Interviewer: The target is RecT, a prophage-associated recombinational DNA repair protein from Streptococcus: MKDSDGLMIAPKYSVSNALSSAYHALKNEGLLNKDQDSIYNALFDMVTQGLSPAKNQCYFVPYGNTVKLTRSYFGTMKVVKQLPEVKDIYAEVIYKGDDFKIKNENGRKVFVSHDTDWTNQDNEIVGAYCIIEKSDGEKILTVMTKKRN

The starting design is a 94-residue minibinder: EEEFEFEFEFDDDDDDDGDGRKRRRRILELFFIMFVIDYTILQVILGGKDAAIDYFQQLRDENAEAPGEEMLRAYQRLQDEVDRVIEEAQRRRR

Backbone model:
Amino acid sequence: MKDSDGLMIAPKYSVSNALSSAYHALKNEGLLNKDQDSIYNALFDMVTQGLSPAKNQCYFVPYGNTVKLTRSYFGTMKVVKQLPEVKDIYAEVIYKGDDFKIKNENGRKVFVSHDTDWTNQDNEIVGAYCIIEKSDGEKILTVMTKKRN
Amino acid sequence: EEEFEFEFEFDDDDDDDGDGRKRRRRILELFFIMFVIDYTILQVILGGKDAAIDYFQQLRDENAEAPGEEMLRAYQRLQDEVDRVIEEAQRRRR
Repeated sequence: MKDSDGLMIAPKYSVSNALSSAYHALKNEGLLNKDQDSIYNALFDMVTQGLSPAKNQCYFVPYGNTVKLTRSYFGTMKVVKQLPEVKDIYAEVIYKGDDFKIKNENGRKVFVSHDTDWTNQDNEIVGAYCIIEKSDGEKILTVMTKKRN
Repeated sequence: EEEFEFEFEFDDDDDDDGDGRKRRRRILELFFIMFVIDYTILQVILGGKDAAIDYFQQLRDENAEAPGEEMLRAYQRLQDEVDRVIEEAQRRRR
């Protein structure tokens, strides 16, 4: 068992699984013959951030003959959750038919509930929200709704 | 409440099958969820929604292009800022 800043402590992050997933992604996108130093740097960035292509947390983007690692929003949420001021982060889409409730407390919007059903996921998108719970217990909510002109 | 008024139009007159509509829906999903995540991150790291709103409002005021292009530019600048503040926060932890 590897410990102390190691990335191979099961079940958190498997470097070998992430590298295998990255190799498969690079091969399927035809990127293995790009600049080898850039591929190494992209893989290093992936591992040090604890990201996995198989979990849709990152992907590789060519820029001419170089390759760069790009985070998906799943990957951004993972690295944000690693910050000392962040305890947790949630984000979801709101579909027509969902029961979404917030309330105003002391001039701030506070999340109450989001009740959804898989059958609503084909409906019109109404908006999305994100909640970050800070390590001090404060919850920060952002809601964006689709407005009609 | 963080609201951004914008229109995202799909040309669905020539594409009435479910596959094209599902693709436009997924693009819209990504746009909304990435936006709310980025704004929430900025509020946490920069210490309030006023800073995030001021940044976005400045981008809107500086651009008089078509609505879609203005929103795309604002989104790109927001993503760049979020990446910068995440990187700085990670560096501070080291």

Where do they meet?

Designer: The binder's first helix lies across target strands carrying Ala128, Cys130, Thr142 and Met144, beside a target helix bearing Tyr73. Its third helix adds contacts nearby. The structures and binding effects described here, however plausible, are computed rather than measured.

Interviewer: What happens with p.Ile45Leu and p.Ala89Val in the binder?

Designer: The pair is predicted to be neutral, so the starting design remains the baseline, the best so far. In helix 1, Leu45 rests against target Leu83, which isoleucine only grazes. In helix 3, Val89 gives up alanine's contact with that same leucine and just brushes target Glu85. The gain and loss may cancel.

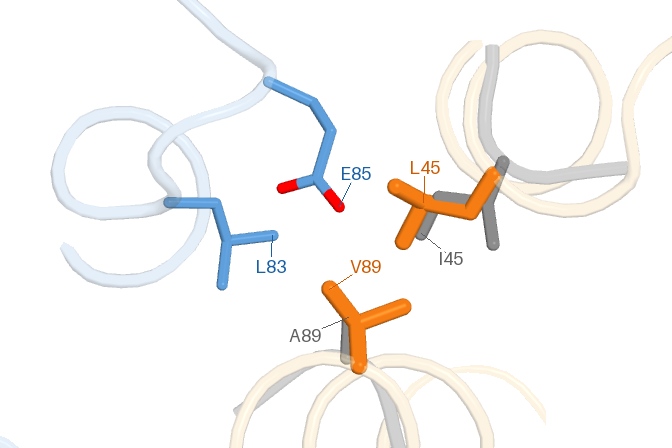
The edits p.Ile45Leu and p.Ala89Val near target Leu83 and Glu85, with old side chains gray, new ones orange and target residues blue. These views use one predicted model apiece and draw its polar contacts as dashes; the description keeps to bonds found in a majority of the models.

Interviewer: And p.Glu5Tyr with p.Thr40Phe?

Designer: That variant ranks far lower. Binder Thr40 sits against target Cys130, Ile132 and Ile140 and hydrogen-bonds to Thr142, while binder Glu5, in the opening loop, has no lasting partner. The variant cannot be placed reliably. A bulky ring without a hydroxyl probably fits poorly at position 40, though neither edit is tested alone.

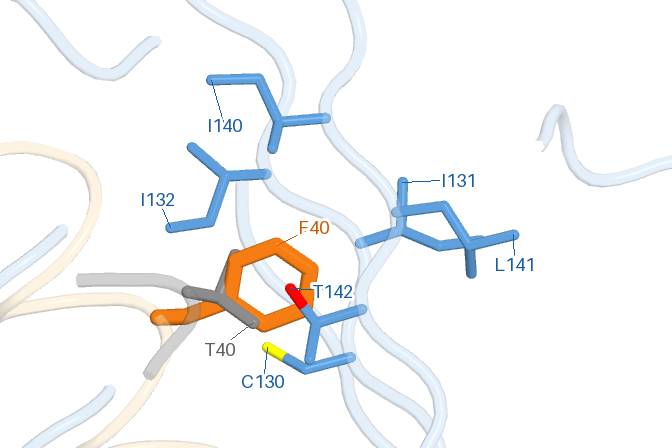
The edit p.Thr40Phe among target Cys130, Ile132, Ile140 and Thr142.

Interviewer: What about p.Glu3Gln, p.Arg25His, p.Glu29Gln and p.Phe32Leu together?

Designer: They rank about level with the baseline and are not kept. His25 loses arginine's hydrogen bonds to the target backbone, and Leu32 retains only target Met144 from phenylalanine's broad footprint. Gln29 still bonds to target Tyr95, and Gln3 reaches target Arg108, Lys109 and Leu141. The loop's gains may offset the helix's losses.

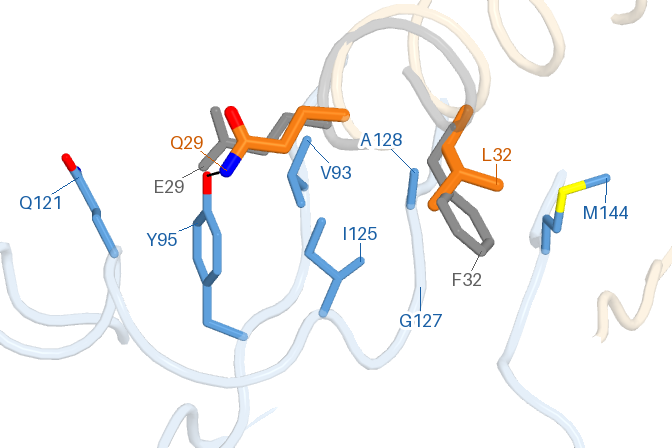
The edits p.Phe32Leu and p.Glu29Gln with target Tyr95, Ile125 and Met144.

Interviewer: How do p.Glu3Leu, p.Val36Glu, p.Tyr39Phe and p.Asp83Ser fare?

Designer: They come out far behind in the prediction, with no dependable binding arrangement. In the baseline, binder Val36 nestles against target Ala128, Tyr129, Cys130, Thr142 and Met144. Burying a charge in that largely nonpolar patch is a likely cause. Serine also cannot keep binder Asp83's salt bridge to target Arg71, so the blame may be shared.

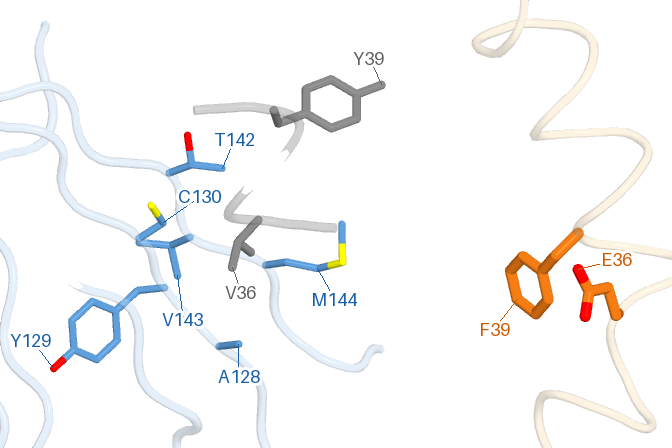
The edits p.Val36Glu and p.Tyr39Phe, laid onto the earlier design's pose, near target Cys130, Thr142 and Met144.

Interviewer: What comes of p.Phe4Asp, p.Asp12Glu, p.Tyr39Ile and p.Asn63Leu?

Designer: This variant ranks higher and becomes the baseline. Two previously unengaged loop positions find partners: Asp4 hydrogen-bonds to the backbone of target Lys109 and Val143, and Glu12 forms a salt bridge with target Arg148. Ile39 touches target Thr142 as tyrosine does, and Leu63, in binder helix 2, makes no regular contact. Anchoring the loop may help, but no single edit can take the credit.

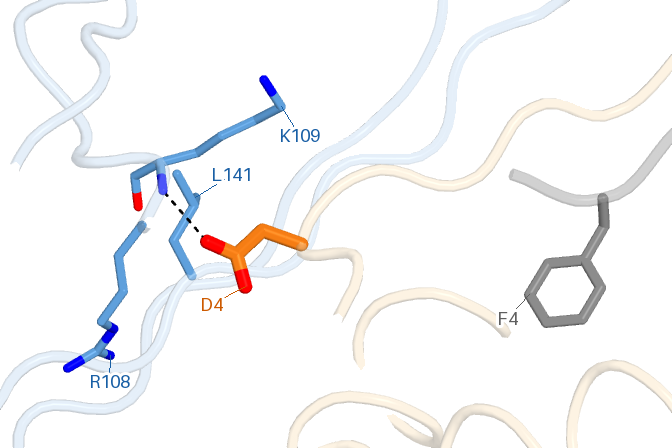
The edit p.Phe4Asp near target Arg108, Lys109 and Leu141, with the old binder laid onto the new pose.

Interviewer: And p.Glu7Asn with p.Phe35Tyr?

Designer: The modelled interaction gets stronger, and both edits are kept. Tyr35 leans on target Met144 just as phenylalanine does, an aromatic ring suiting methionine in either case. Asn7 loses glutamate's contact with target Lys147, and binder Asp4 lets go of its new partners. These contacts do not explain the gain.

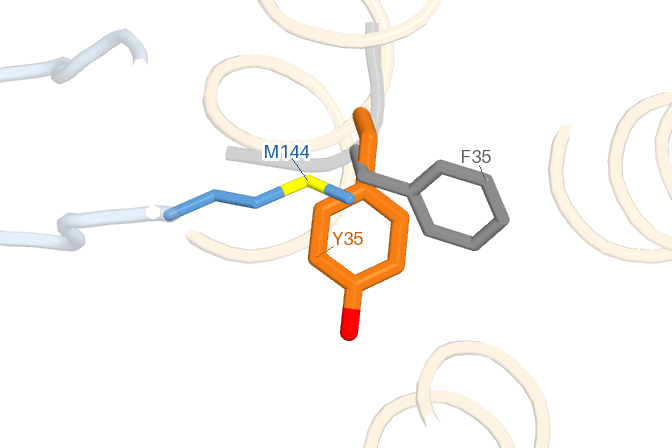
The edit p.Phe35Tyr beside target Met144.

Interviewer: What does p.Arg25Gln do alone?

Designer: It is predicted to be beneficial and joins the baseline. By this stage, Arg25 in binder helix 1 has no stable hold on the target. Glutamine hydrogen-bonds to the backbone of target Asn123 and lies against Ile125, suggesting that a shorter, neutral side chain fits this target loop better. Binder Glu65 also picks up target Lys147.

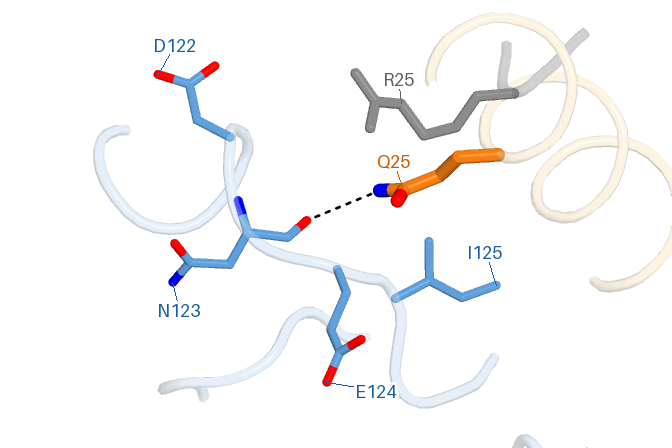
The edit p.Arg25Gln next to target Asp122, Asn123, Glu124 and Ile125.

Interviewer: And p.Glu9Asp?

Designer: It ranks lower and is dropped. The edit shortens a loop side chain while preserving its charge, and neither version engages the target consistently. Binder Phe31 even gains a contact with target Met144, so the interface offers no clear reason.

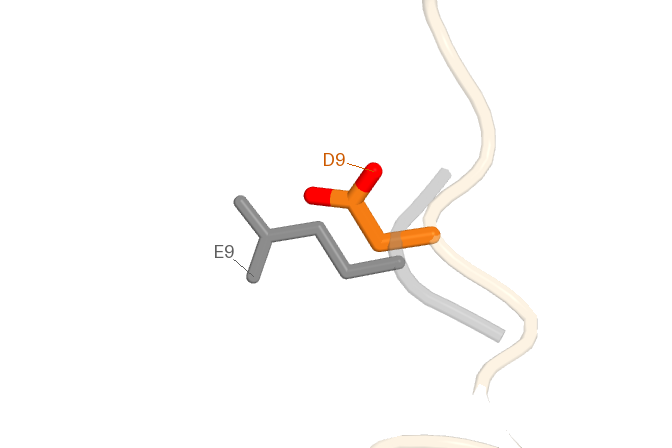
The edit p.Glu9Asp, with no target residue close enough to draw.

Interviewer: What about p.Val36Leu?

Designer: The modelled interaction gets much weaker, so valine stays. Leucine keeps part of the patch but loses target Cys130 and Val143, and the binder shifts. Its Gln25 parts from target Asn123 and Ile125, and its Phe32 from target Lys146. Being hydrophobic is apparently not enough here: a longer, differently branched side chain seems to unseat the helix.

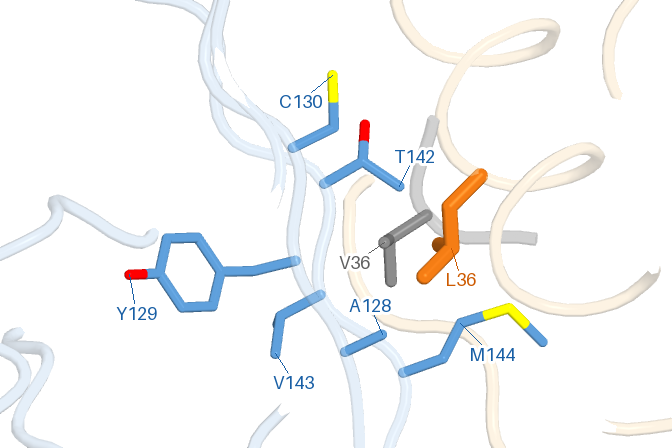
The edit p.Val36Leu among target Ala128, Cys130, Val143 and Met144.

Interviewer: How about p.Phe6Tyr with p.Val36Thr?

Designer: The pair is predicted to be strongly deleterious. Tyr6 loses phenylalanine's contact with target Tyr59, and Thr36 no longer reaches target Val143 or Met144. Threonine is shaped like valine but swaps a methyl for a hydroxyl, which may be costly to bury. The loop edit could contribute too.

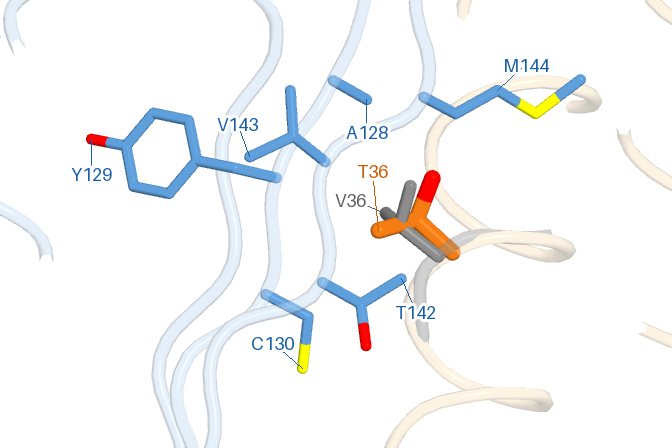
The edit p.Val36Thr among target Ala128, Cys130, Val143 and Met144.

Interviewer: What follows from p.Glu1Asp and p.Arg60Phe?

Designer: They come out ahead in the prediction and are carried forward. Binder position 1 has no persistent contact either way. In helix 2, Phe60 keeps arginine's contact with target Met144 but gives up its hydrogen bond to the target's Thr145 backbone. The binder resettles, bringing its Phe32 onto target Ala128 and moving its Ile39 from target Thr142 to Met144. A more hydrophobic surround for that methionine is a plausible benefit, though the edits are not separated.

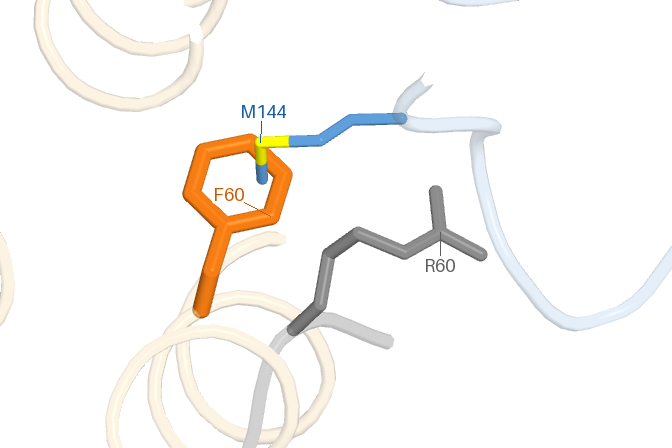
The edit p.Arg60Phe beside target Met144, with the old binder laid onto the new pose.

Interviewer: And p.Val36Leu together with p.Val44Ala?

Designer: This variant ranks far below the baseline. Leu36 slides toward target Gly127, leaving Tyr129, Cys130 and Thr142. Ala44 trades target Lys134 and Ile140 for Cys130, and binder Glu29 loses its hydrogen bond to target Tyr95. The binder also moves with leucine alone, making that edit the main suspect.

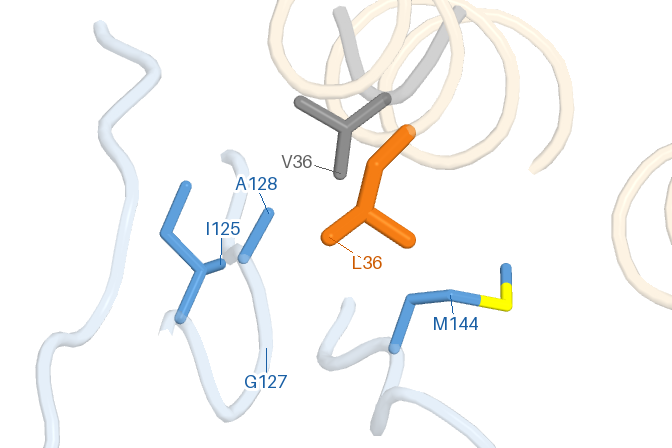
The edit p.Val36Leu near target Gly127, Ala128 and Met144, with the old binder laid onto the new pose.

Interviewer: What if p.Val44Ala comes with p.Glu29Ala instead?

Designer: The modelled interaction is essentially unchanged, and the baseline stands. Ala29 keeps target Ile125 but loses Val93 and the bond to Tyr95. Ala44 still touches target Ile132, and its backbone bonds to target Lys134. Both binder positions seem to tolerate trimming, which further implicates Leu36 in the previous variant.

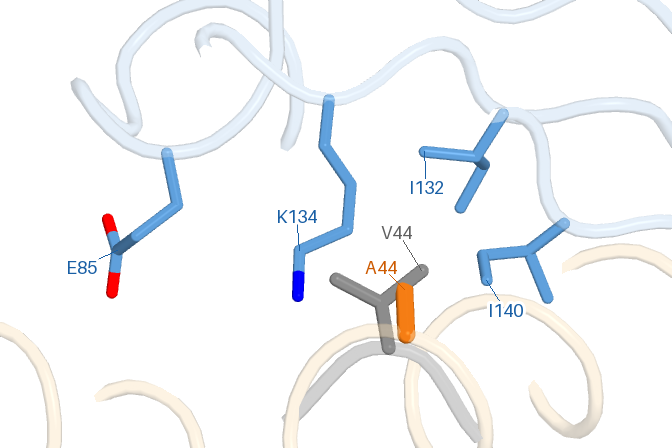
The edit p.Val44Ala near target Ile132, Lys134 and Ile140.

Interviewer: How does p.Gln43Lys fare?

Designer: It comes out level in the prediction and is not adopted. Lysine preserves glutamine's hydrogen bond to target Thr142, adds one to the target's Leu141 backbone and lies along Ile140. Extra contacts need not improve a design; here the cost of immobilizing and partly burying a flexible, charged chain may offset them.

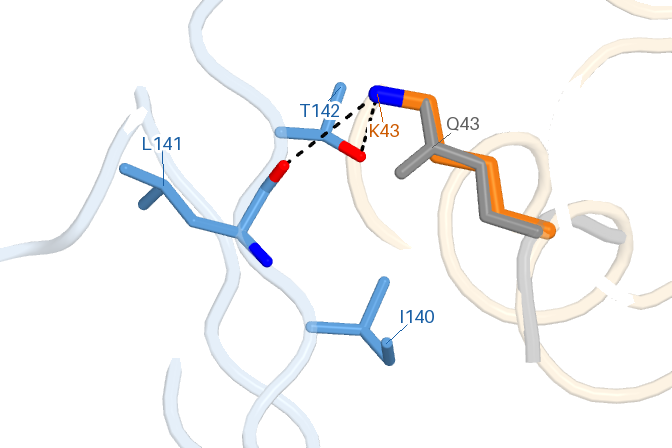
The edit p.Gln43Lys beside target Ile140, Leu141 and Thr142.

Interviewer: And p.Gln25Arg with p.Leu28Arg?

Designer: They fall far behind in the prediction. Arg25 bonds to the backbone of target Asp122 rather than Asn123, and both edited positions lose target Ile125, with Arg28 finding no replacement. The binder shifts, and its Phe32 loses target Ala128 and Thr145. Undoing the earlier glutamine gain probably contributes, and replacing a hydrophobic contact with a charge may compound it.

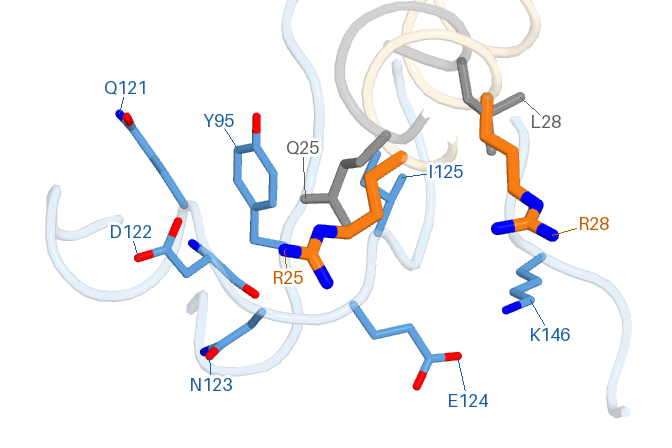
The edits p.Gln25Arg and p.Leu28Arg near target Asp122, Asn123, Ile125 and Lys146.

Interviewer: Which design is best overall?

Designer: The one carrying p.Glu1Asp, p.Phe4Asp, p.Glu7Asn, p.Asp12Glu, p.Arg25Gln, p.Phe35Tyr, p.Tyr39Ile, p.Arg60Phe and p.Asn63Leu. It ranks far higher than the start, and its interface is predicted with confidence. Its sequence is: DEEDEFNFEFDEDDDDDGDGRKRRQRILELFFIMYVIDITILQVILGGKDAAIDYFQQLFDELAEAPGEEMLRAYQRLQDEVDRVIEEAQRRRR

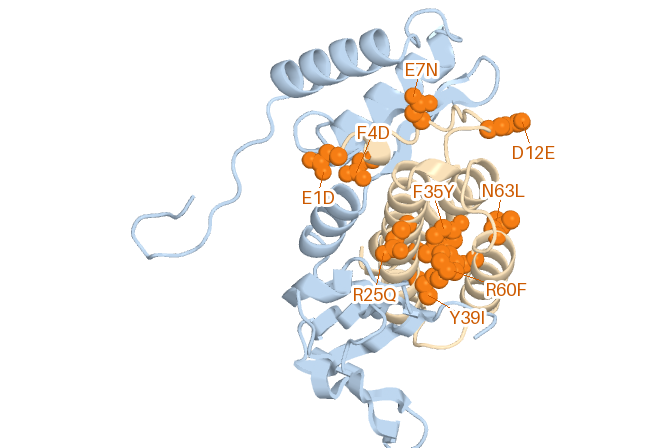
The whole final complex, with the target pale blue, the binder pale orange and side chains that differ from the start as orange spheres.

Interviewer: What does this target want from a binder?

Designer: The predictions favor a closely fitted first helix, with small, nonpolar Val36 against the target's strands and compact Thr40 hydrogen-bonding to target Thr142. Hydrophobic Phe32, Ile33 and Ile37 extend that binder face. Target Met144 is covered by the binder's aromatic and aliphatic side chains, including Tyr35, Ile39 and Phe60. At the target loop containing Asn123 and Ile125, the favored binder pair is neutral Gln25 and hydrophobic Leu28. Binder helix 3 adds salt bridges, including Asp80 to target Lys68 and Asp83 to target Arg71, though their individual value is untested.

Binder positions 29, 43 and 44 appear more forgiving. The clearest thing to avoid is leucine at 36. With less certainty, because they come with other edits, the predictions also disfavor a polar or charged residue at 36, a bulky ring at 40, and arginines at 25 and 28.